# Shaping a minibinder against NusB

A tryptophan, with its broad indole ring, was the most distinctive residue of the site studied here on NusB, a transcription antitermination factor from *Mycoplasma suis*. Other aromatic rings and several charged side chains completed this largely helical surface.

Target sequence: MNIESESSNRFTRLQKRIHICEAIYSDLIWSELNESRKIGEVGKNFWSDFEWRIFKKYIKNKDSFIEQINNLLRDDWDVGRLNLSILAILLEAFSEYSVYKTTPAVLIQQSVQIAKDYGEDEYKLVHAVIDNYIKKLQIQEREED

Starting binder, 89 residues: MVSKEELIKFFEKYIERIEKRNDLTPEQKALAIAYLDILLGLLKSGREPEMSKERAREIDEAIEEYMENPDKAAEKLKDLVKEEIKKNQ

A model of the two together, with the target as the first chain:
Amino acid sequence: MNIESESSNRFTRLQKRIHICEAIYSDLIWSELNESRKIGEVGKNFWSDFEWRIFKKYIKNKDSFIEQINNLLRDDWDVGRLNLSILAILLEAFSEYSVYKTTPAVLIQQSVQIAKDYGEDEYKLVHAVIDNYIKKLQIQEREED
Amino acid sequence: MVSKEELIKFFEKYIERIEKRNDLTPEQKALAIAYLDILLGLLKSGREPEMSKERAREIDEAIEEYMENPDKAAEKLKDLVKEEIKKNQ
């Protein structure tokens, strides 16, 4: 089975990240409608291993990641105030870091670029939340050592 | 302007047409359906404001071009859907 390696050859890492952000965006919309779309089944026909592993991590950890994002926002904010595209970008980033430990500078640069490509004015928030998430995880790892 | 209800029916019919196409590969169907699902979700959730008849025709033409020649038309369909996402900021 080699469909995933053909998809890998056609797309850059940025394009692959965008695919997952869009899939997460779709999942968030359809979850509000109490309708289940099988986004993962759709993606298996053109996603690479990179995309699949990130999306599966998202699905498994969606509620936990949303809670963590909410805790990283200002006290007077919650995730319900975020544009859905921003939330999807953050969820992709948390999922990717959980699977691959992508270099923080790369992860942040790619996520900020995706936010700008979608015309999001709050790309600085994307930067700050991802940075704080990674720093929080690094502190937790040190305390566990 | 095309009504939200007409657009929902329109995109639902396209998804059905694509699913029934035996001349498209699973990958080609999946790409088109993924983007149509975003458009349909935006409409059903109330996030898509309104769509002009011209814009609806552009999307219709992009979908038809994709079904005729998926490799050439994939970026156009993707760009049109990205613009709809951007409108809903």

All structures here were modeled, and every effect on binding is a prediction drawn from them, not a measurement.

Each trial changed the incumbent, the best design so far, and was compared with it. Changes always refer to the binder, and target residues are identified as such. At the start, the binder's helix 2 ran past the target's F46, Y25 and W30, while helix 4 met the target's Y25 and Y118.

## Helix 2 and its flanking contacts

Trial 1 made E27W and Q89H, and came out far behind in the prediction. E27, in helix 2, had formed a salt bridge with the target's R10 and rested against its N45 and F46. The terminal Q89 had hydrogen-bonded to the target's S85, E120 and Y118 backbone. The variant had no reliable placement, perhaps because the new rings fitted poorly where flexible polar chains had been.

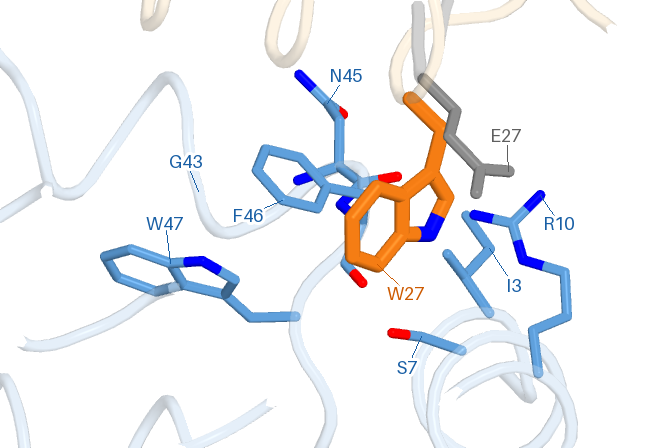
E27W near the target's R10, N45 and F46, laid onto the earlier pose, with the old side chain gray, the new one orange and target residues blue. The close-ups each come from a single predicted structure, whose polar contacts are dashed; the text follows the consensus of the predictions, so the two can differ.

In trial 2, Y35F and K44R, both in helix 2, were predicted to weaken binding. Without its hydroxyl, F35 could not keep the hydrogen bond to the target's E22, and it lost steady contact altogether. R44 still lay against the target's W30 and L33 but lacked the lysine's salt bridge to its E35. Either polar loss could have contributed.

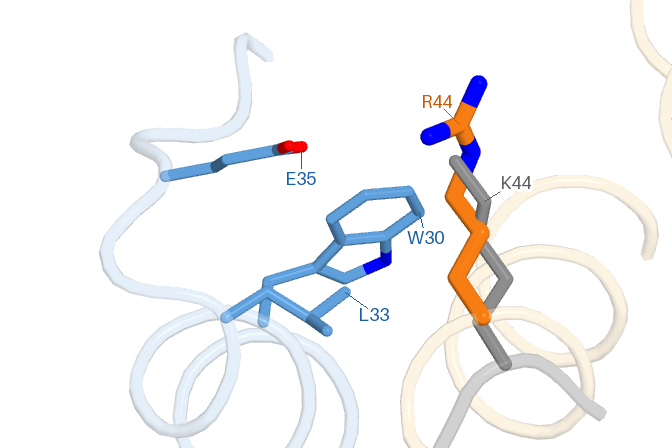
K44R with the target's W30, L33 and E35.

Trial 3 combined A30V, R47V and K82E, with a strongly negative predicted effect. A30 had nestled against the target's V42 and F46, the loop residue R47 had paired with its E32, and K82 had leaned on its Y118. No dependable pose remained. Crowding at position 30, a lost salt bridge and a reversed charge were all plausible causes.

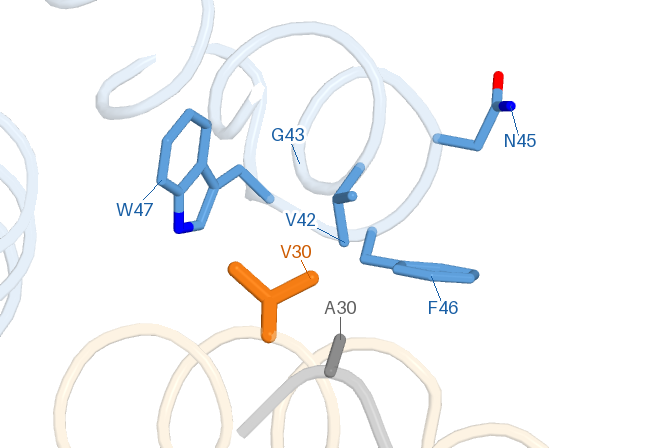
A30V beside the target's V42, N45 and F46.

P26T and L40E, in trial 4, made the design less likely to bind, by the model. T26 touched the target's N45 as proline had. E40 stayed on the target's W30 and gained a salt bridge to its R37, but Y35 lost its hydrogen bond to the target's E22. The new ion pair may not have repaid the cost of putting a carboxylate against an indole.

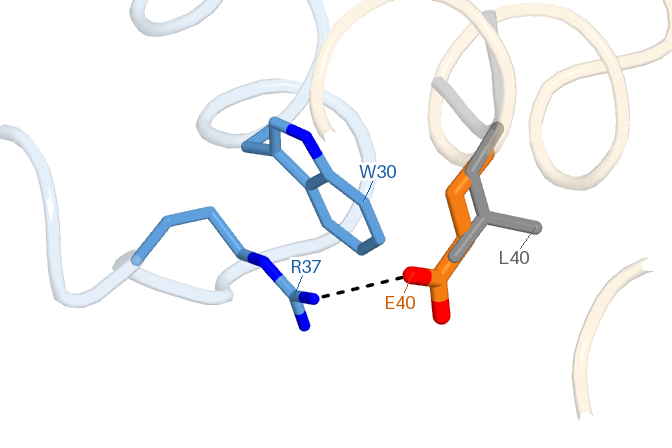
L40E with the target's W30 and R37.

Trial 5, D37E with N88L, left the prediction essentially unchanged, and the incumbent stayed. The longer E37 kept a backbone hydrogen bond with the target's W30 but lost the salt bridge to its R37, suggesting that this ion pair was dispensable here. Position 88, in helix 4, only grazed the target's Y25 before and after.

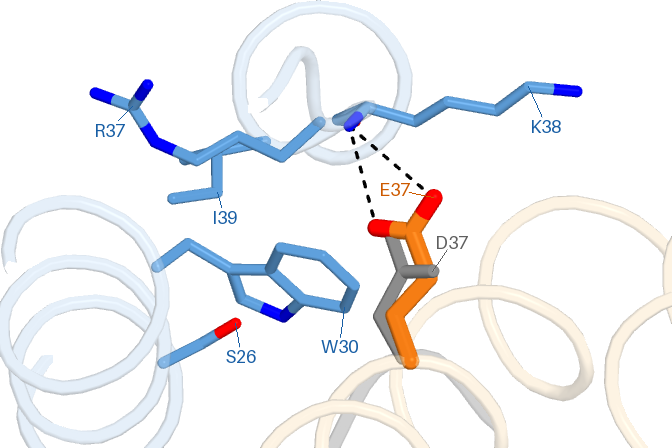
D37E near the target's S26, W30 and R37.

## Along helices 2 and 4

Trial 6 introduced A34S and K78Q, which were expected to enhance affinity. Position 34, in helix 2, still only brushed the target's V42, while position 78, in helix 4, traded a faint contact with the target's Q15 for one with its H19. Elsewhere, Q89 exchanged its hydrogen bond to the target's E120 for bonds to its Y25 and S85 backbone. The changed residues' own contacts did not explain the gain. Both were carried forward.

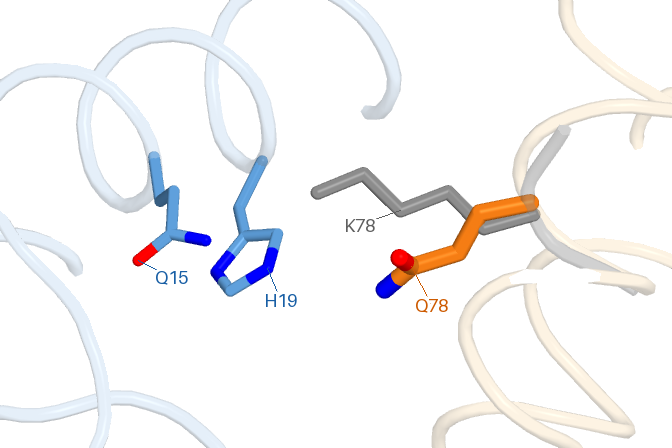
K78Q near the target's Q15 and H19.

With P26E, S52P and E65L, trial 7 was predicted to weaken binding greatly. E26 scarcely reached the target's N45, P52 made a new contact with its Y118, and position 65 stayed off the interface. The binder shifted, and Y35 left the target's E22. Proline may have reshaped the loop at 52, though no change was tested separately.

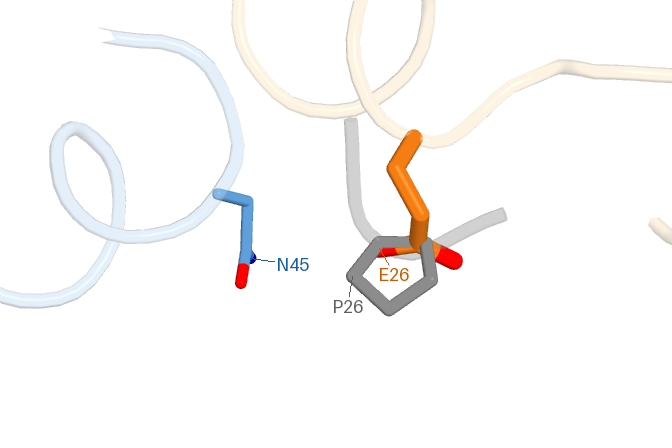
P26E beside the target's N45.

Trial 8 brought E27Q, D37P and A74F, and fell far behind in the prediction. Q27 gave up the salt bridge to the target's R10 and met its F11 instead. P37 kept the backbone bond with the target's W30 but had no charge for its R37, and F74, in helix 4, found no steady partner. The pose moved. Proline lacks the amide hydrogen that stitches a helix together, so it may have distorted helix 2.

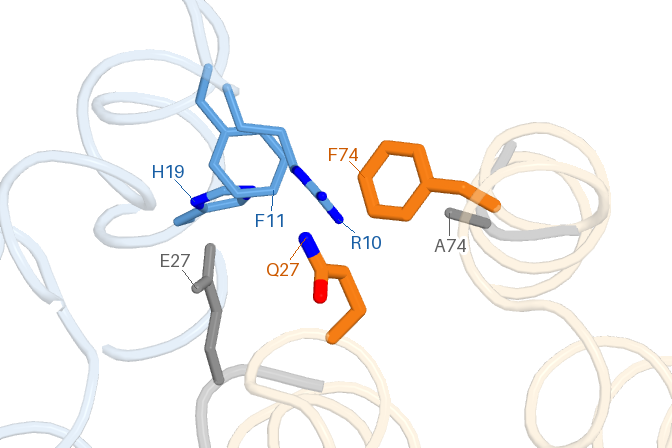
E27Q and A74F near the target's R10, F11 and H19, with the old binder laid onto the new pose.

The predicted effect of trial 9, P26E with I38L, was positive. E26 rested on the target's N45, and L38 covered its E22, Y25 and S26 just as isoleucine had. D37 gained packing and a further hydrogen bond with the target's W30, and D71 reached its R10. Leucine suits helices better than the β-branched isoleucine and may have improved the seating of helix 2, though the credit could not be divided. This became the incumbent, showing that E26 was tolerable despite trial 7.

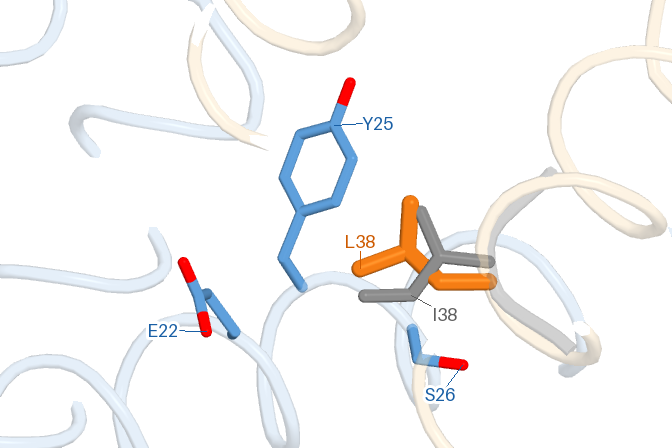
I38L with the target's E22, Y25 and S26.

Trial 10 paired Q28S with A74F and was expected to reduce affinity. Position 28, in helix 2, made no steady contact either way. F74 added the target's H19 to the alanine's contact with its F11, but D37 lost its new grip on the target's W30. A gain in one place may have been outweighed in another.

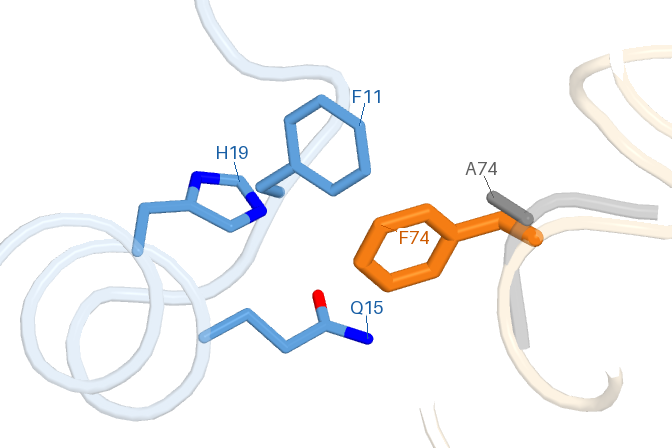
A74F with the target's F11, Q15 and H19.

## Around the target's W30 and Y25

E27Q, D37P and A56V made trial 11 much less likely to bind, by the model. Q27 still touched the target's E6, without the like-charge pairing or the hydrogen bond to its backbone. P37 retained only the backbone bond with the target's W30, and V56, in helix 3, stayed off the interface. Helix 4 also lost contacts with the target's R10, F11 and D117.

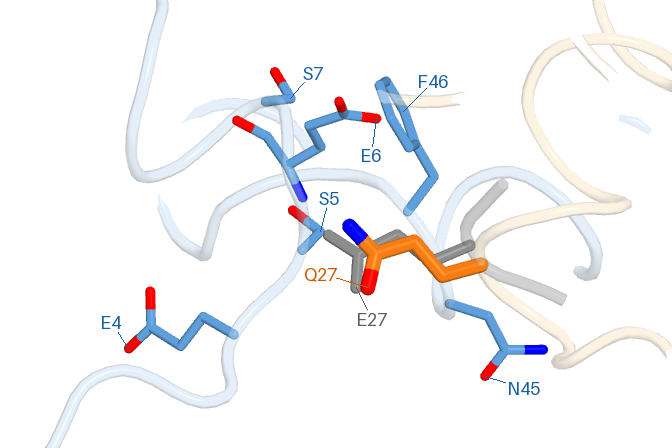
E27Q near the target's E6, S7, N45 and F46.

In trial 12, D37P and A74F had a strongly negative predicted effect. The incumbent's D37 had engaged the target's W30 and R37, and A74 had touched its F11; the variant could not be placed with confidence. Since A74F had accompanied a smaller loss in trial 10, proline was the likelier cause.

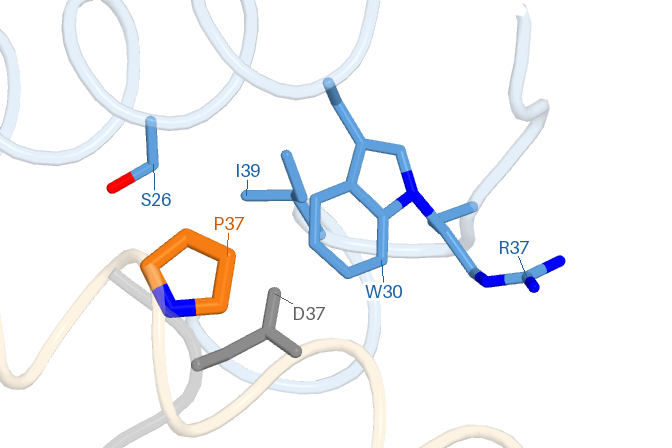
D37P near the target's S26, W30 and R37.

Trial 13, D37P with L42Q, was predicted to weaken binding severely. L42, in helix 2, had covered the target's Y25 and I29, a nonpolar patch with little to offer an amide. No trustworthy pose emerged. The proline obscured the glutamine's share, because every design containing it had fared very poorly.

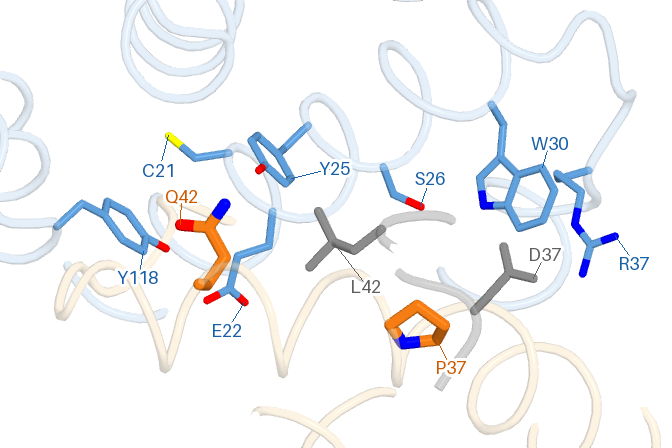
D37P and L42Q near the target's Y25, W30 and R37, laid onto the earlier pose.

Trial 14 made R47W and I85Q, and the design came out well behind in the prediction, by a large margin. R47 had paired with the target's E32 and touched its L84, while I85, in helix 4, had lain against its Y25 and Y118. The variant found no convincing pose, possibly because it gave up both a salt bridge and a hydrophobic partner for those rings.

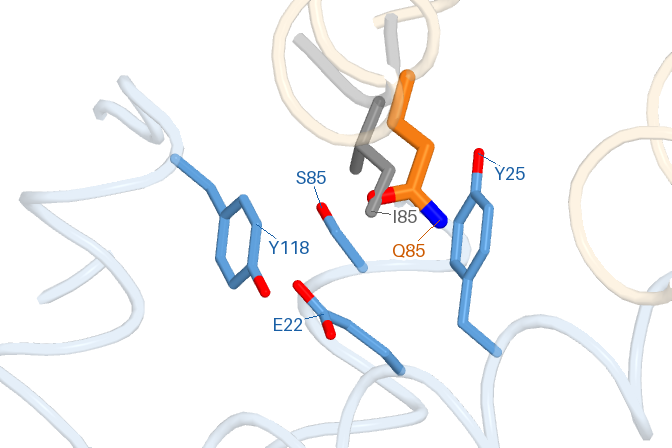
I85Q near the target's Y25 and Y118, laid onto the earlier pose.

## Helix 4 and the target's aromatic rings

With E27Q, M67K and A74F, trial 15 came out ahead in the prediction. F74 now lay among the target's F11, H19, V42 and F46, where alanine had reached only F11. Y66 and P70 also met the target's F46, as A30 left it. Q27 moved from the target's E6 to its N45, and K67, in helix 3, made no steady contact. Filling the hydrophobic pocket probably helped, but F74 had not packed this fully before, so its value seemed to depend on the accompanying changes. All three entered the incumbent.

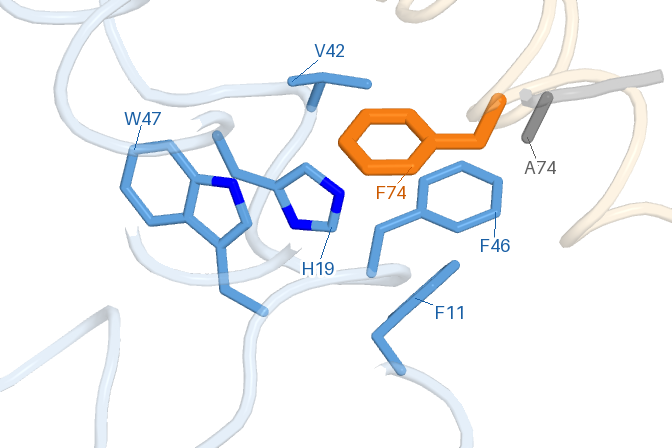
A74F among the target's F11, H19, V42 and F46, with the old binder laid onto the new pose.

Trial 16 shortened two helix 4 side chains, through K82N and I85V, and was expected to reduce affinity sharply. K82 had reached the target's D117 and Y118, and I85 its Y25 and Y118. Neither replacement held a contact, and the binder adopted a different pose. Reach apparently mattered here, as even the hydrophobic valine lost touch.

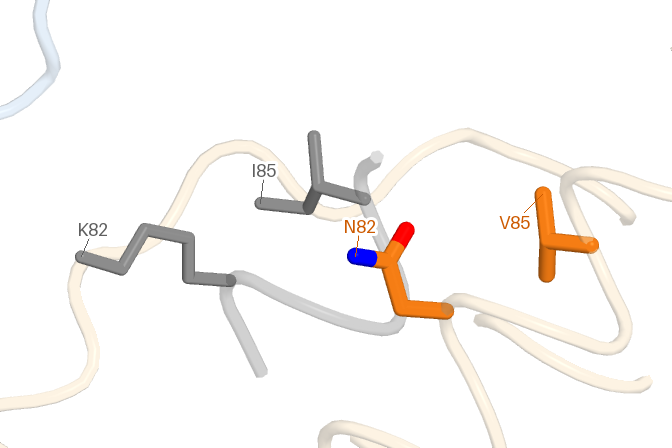
I85V and K82N, with the old binder laid onto the new pose.

For trial 17, which combined K44L, the reversion Q78K and Q89Y, the predicted effect was strongly negative. L44 kept contact with the target's W30 and L33 but could not pair with its E35. K78 left the target's H19, and Y89 lost the glutamine's contacts with its G119 backbone and E120. The pose shifted, perhaps because several polar contacts went at once.

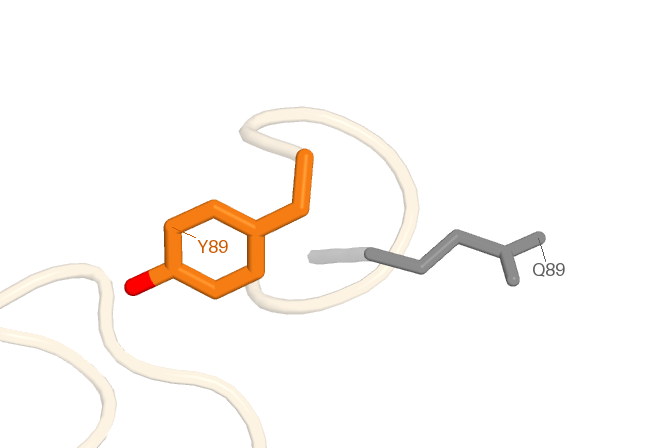
Q89Y, with the old binder laid onto the new pose.

D71S and N88D, in trial 18, left the design far less likely to bind, by the model. D71 had formed a salt bridge with the target's R10 and touched its F11, whereas the small, neutral serine held neither. In the shifted pose, D88 made a backbone hydrogen bond with the target's R10. Losing the charge at 71 may have loosened the start of helix 4.

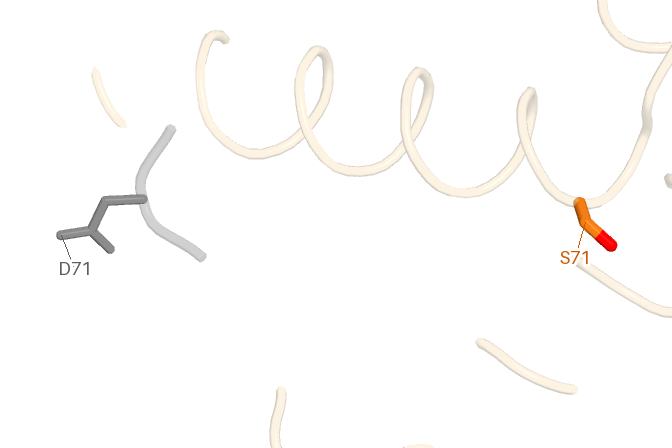
D71S, with the old binder laid onto the new pose.

Trial 19, L42F with Q78L, was predicted to weaken binding greatly. L42 had fitted against the target's Y25 and I29, and Q78 against its H19. No reliable pose was found. The ring may have been too bulky, or leucine a poor neighbor for the histidine.

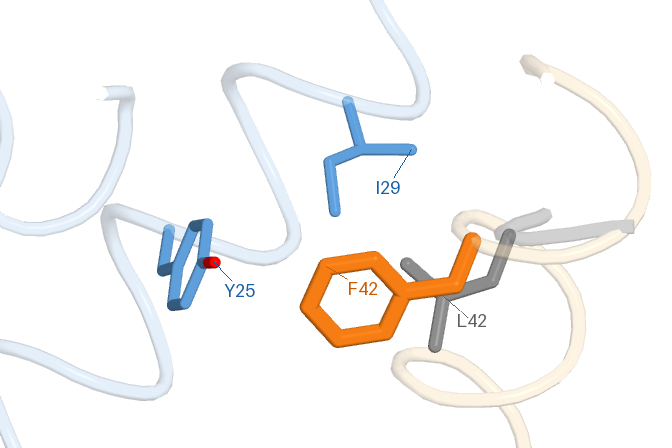
L42F with the target's Y25 and I29.

## What this target wants

The best design was that of trial 15, carrying P26E, E27Q, A34S, I38L, M67K, A74F and K78Q. It came out far ahead of the start in the prediction, with a confidently modeled interface.

Final sequence: MVSKEELIKFFEKYIERIEKRNDLTEQQKALAISYLDLLLGLLKSGREPEMSKERAREIDEAIEEYKENPDKAFEKLQDLVKEEIKKNQ

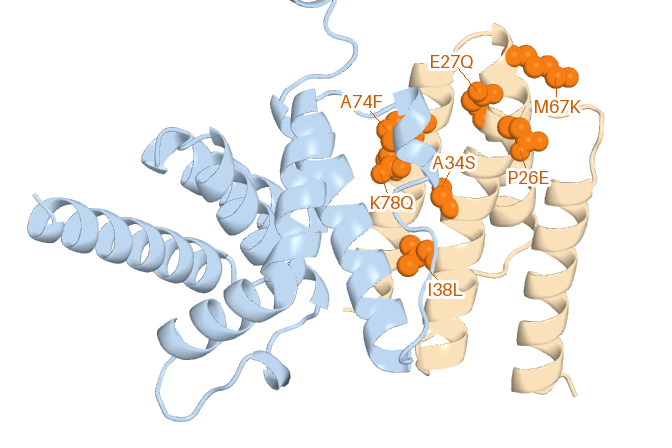
The whole final complex, target pale blue and binder pale orange, with side chains that differ from the start as orange spheres.

Because changes came in groups, the preferences at single positions remain inferences. The predictions favored aliphatic side chains over the target's aromatic surface: leucines at 38 and 42 on its Y25, leucine at 40 on its W30, and isoleucine at 85 against its Y25 and Y118. Phenylalanine at 74 suited the pocket of the target's F11, H19, V42 and F46, but only alongside Q27 and K67.

Around this core, they favored an acid at 37 by the target's W30 and charges matched to their partners: K44 with the target's E35, R47 with its E32, and D71 with its R10. A long side chain at 82 reached the target's Y118, and glutamines at 78 and 89 met its H19 and its G119–E120 loop.

The predictions argued most consistently against proline at 37, within helix 2. They also disfavored designs that put polar groups at 40, 42 or 85, added large rings at 27, 42, 47 or 89, or shortened the side chains at 82 and 85.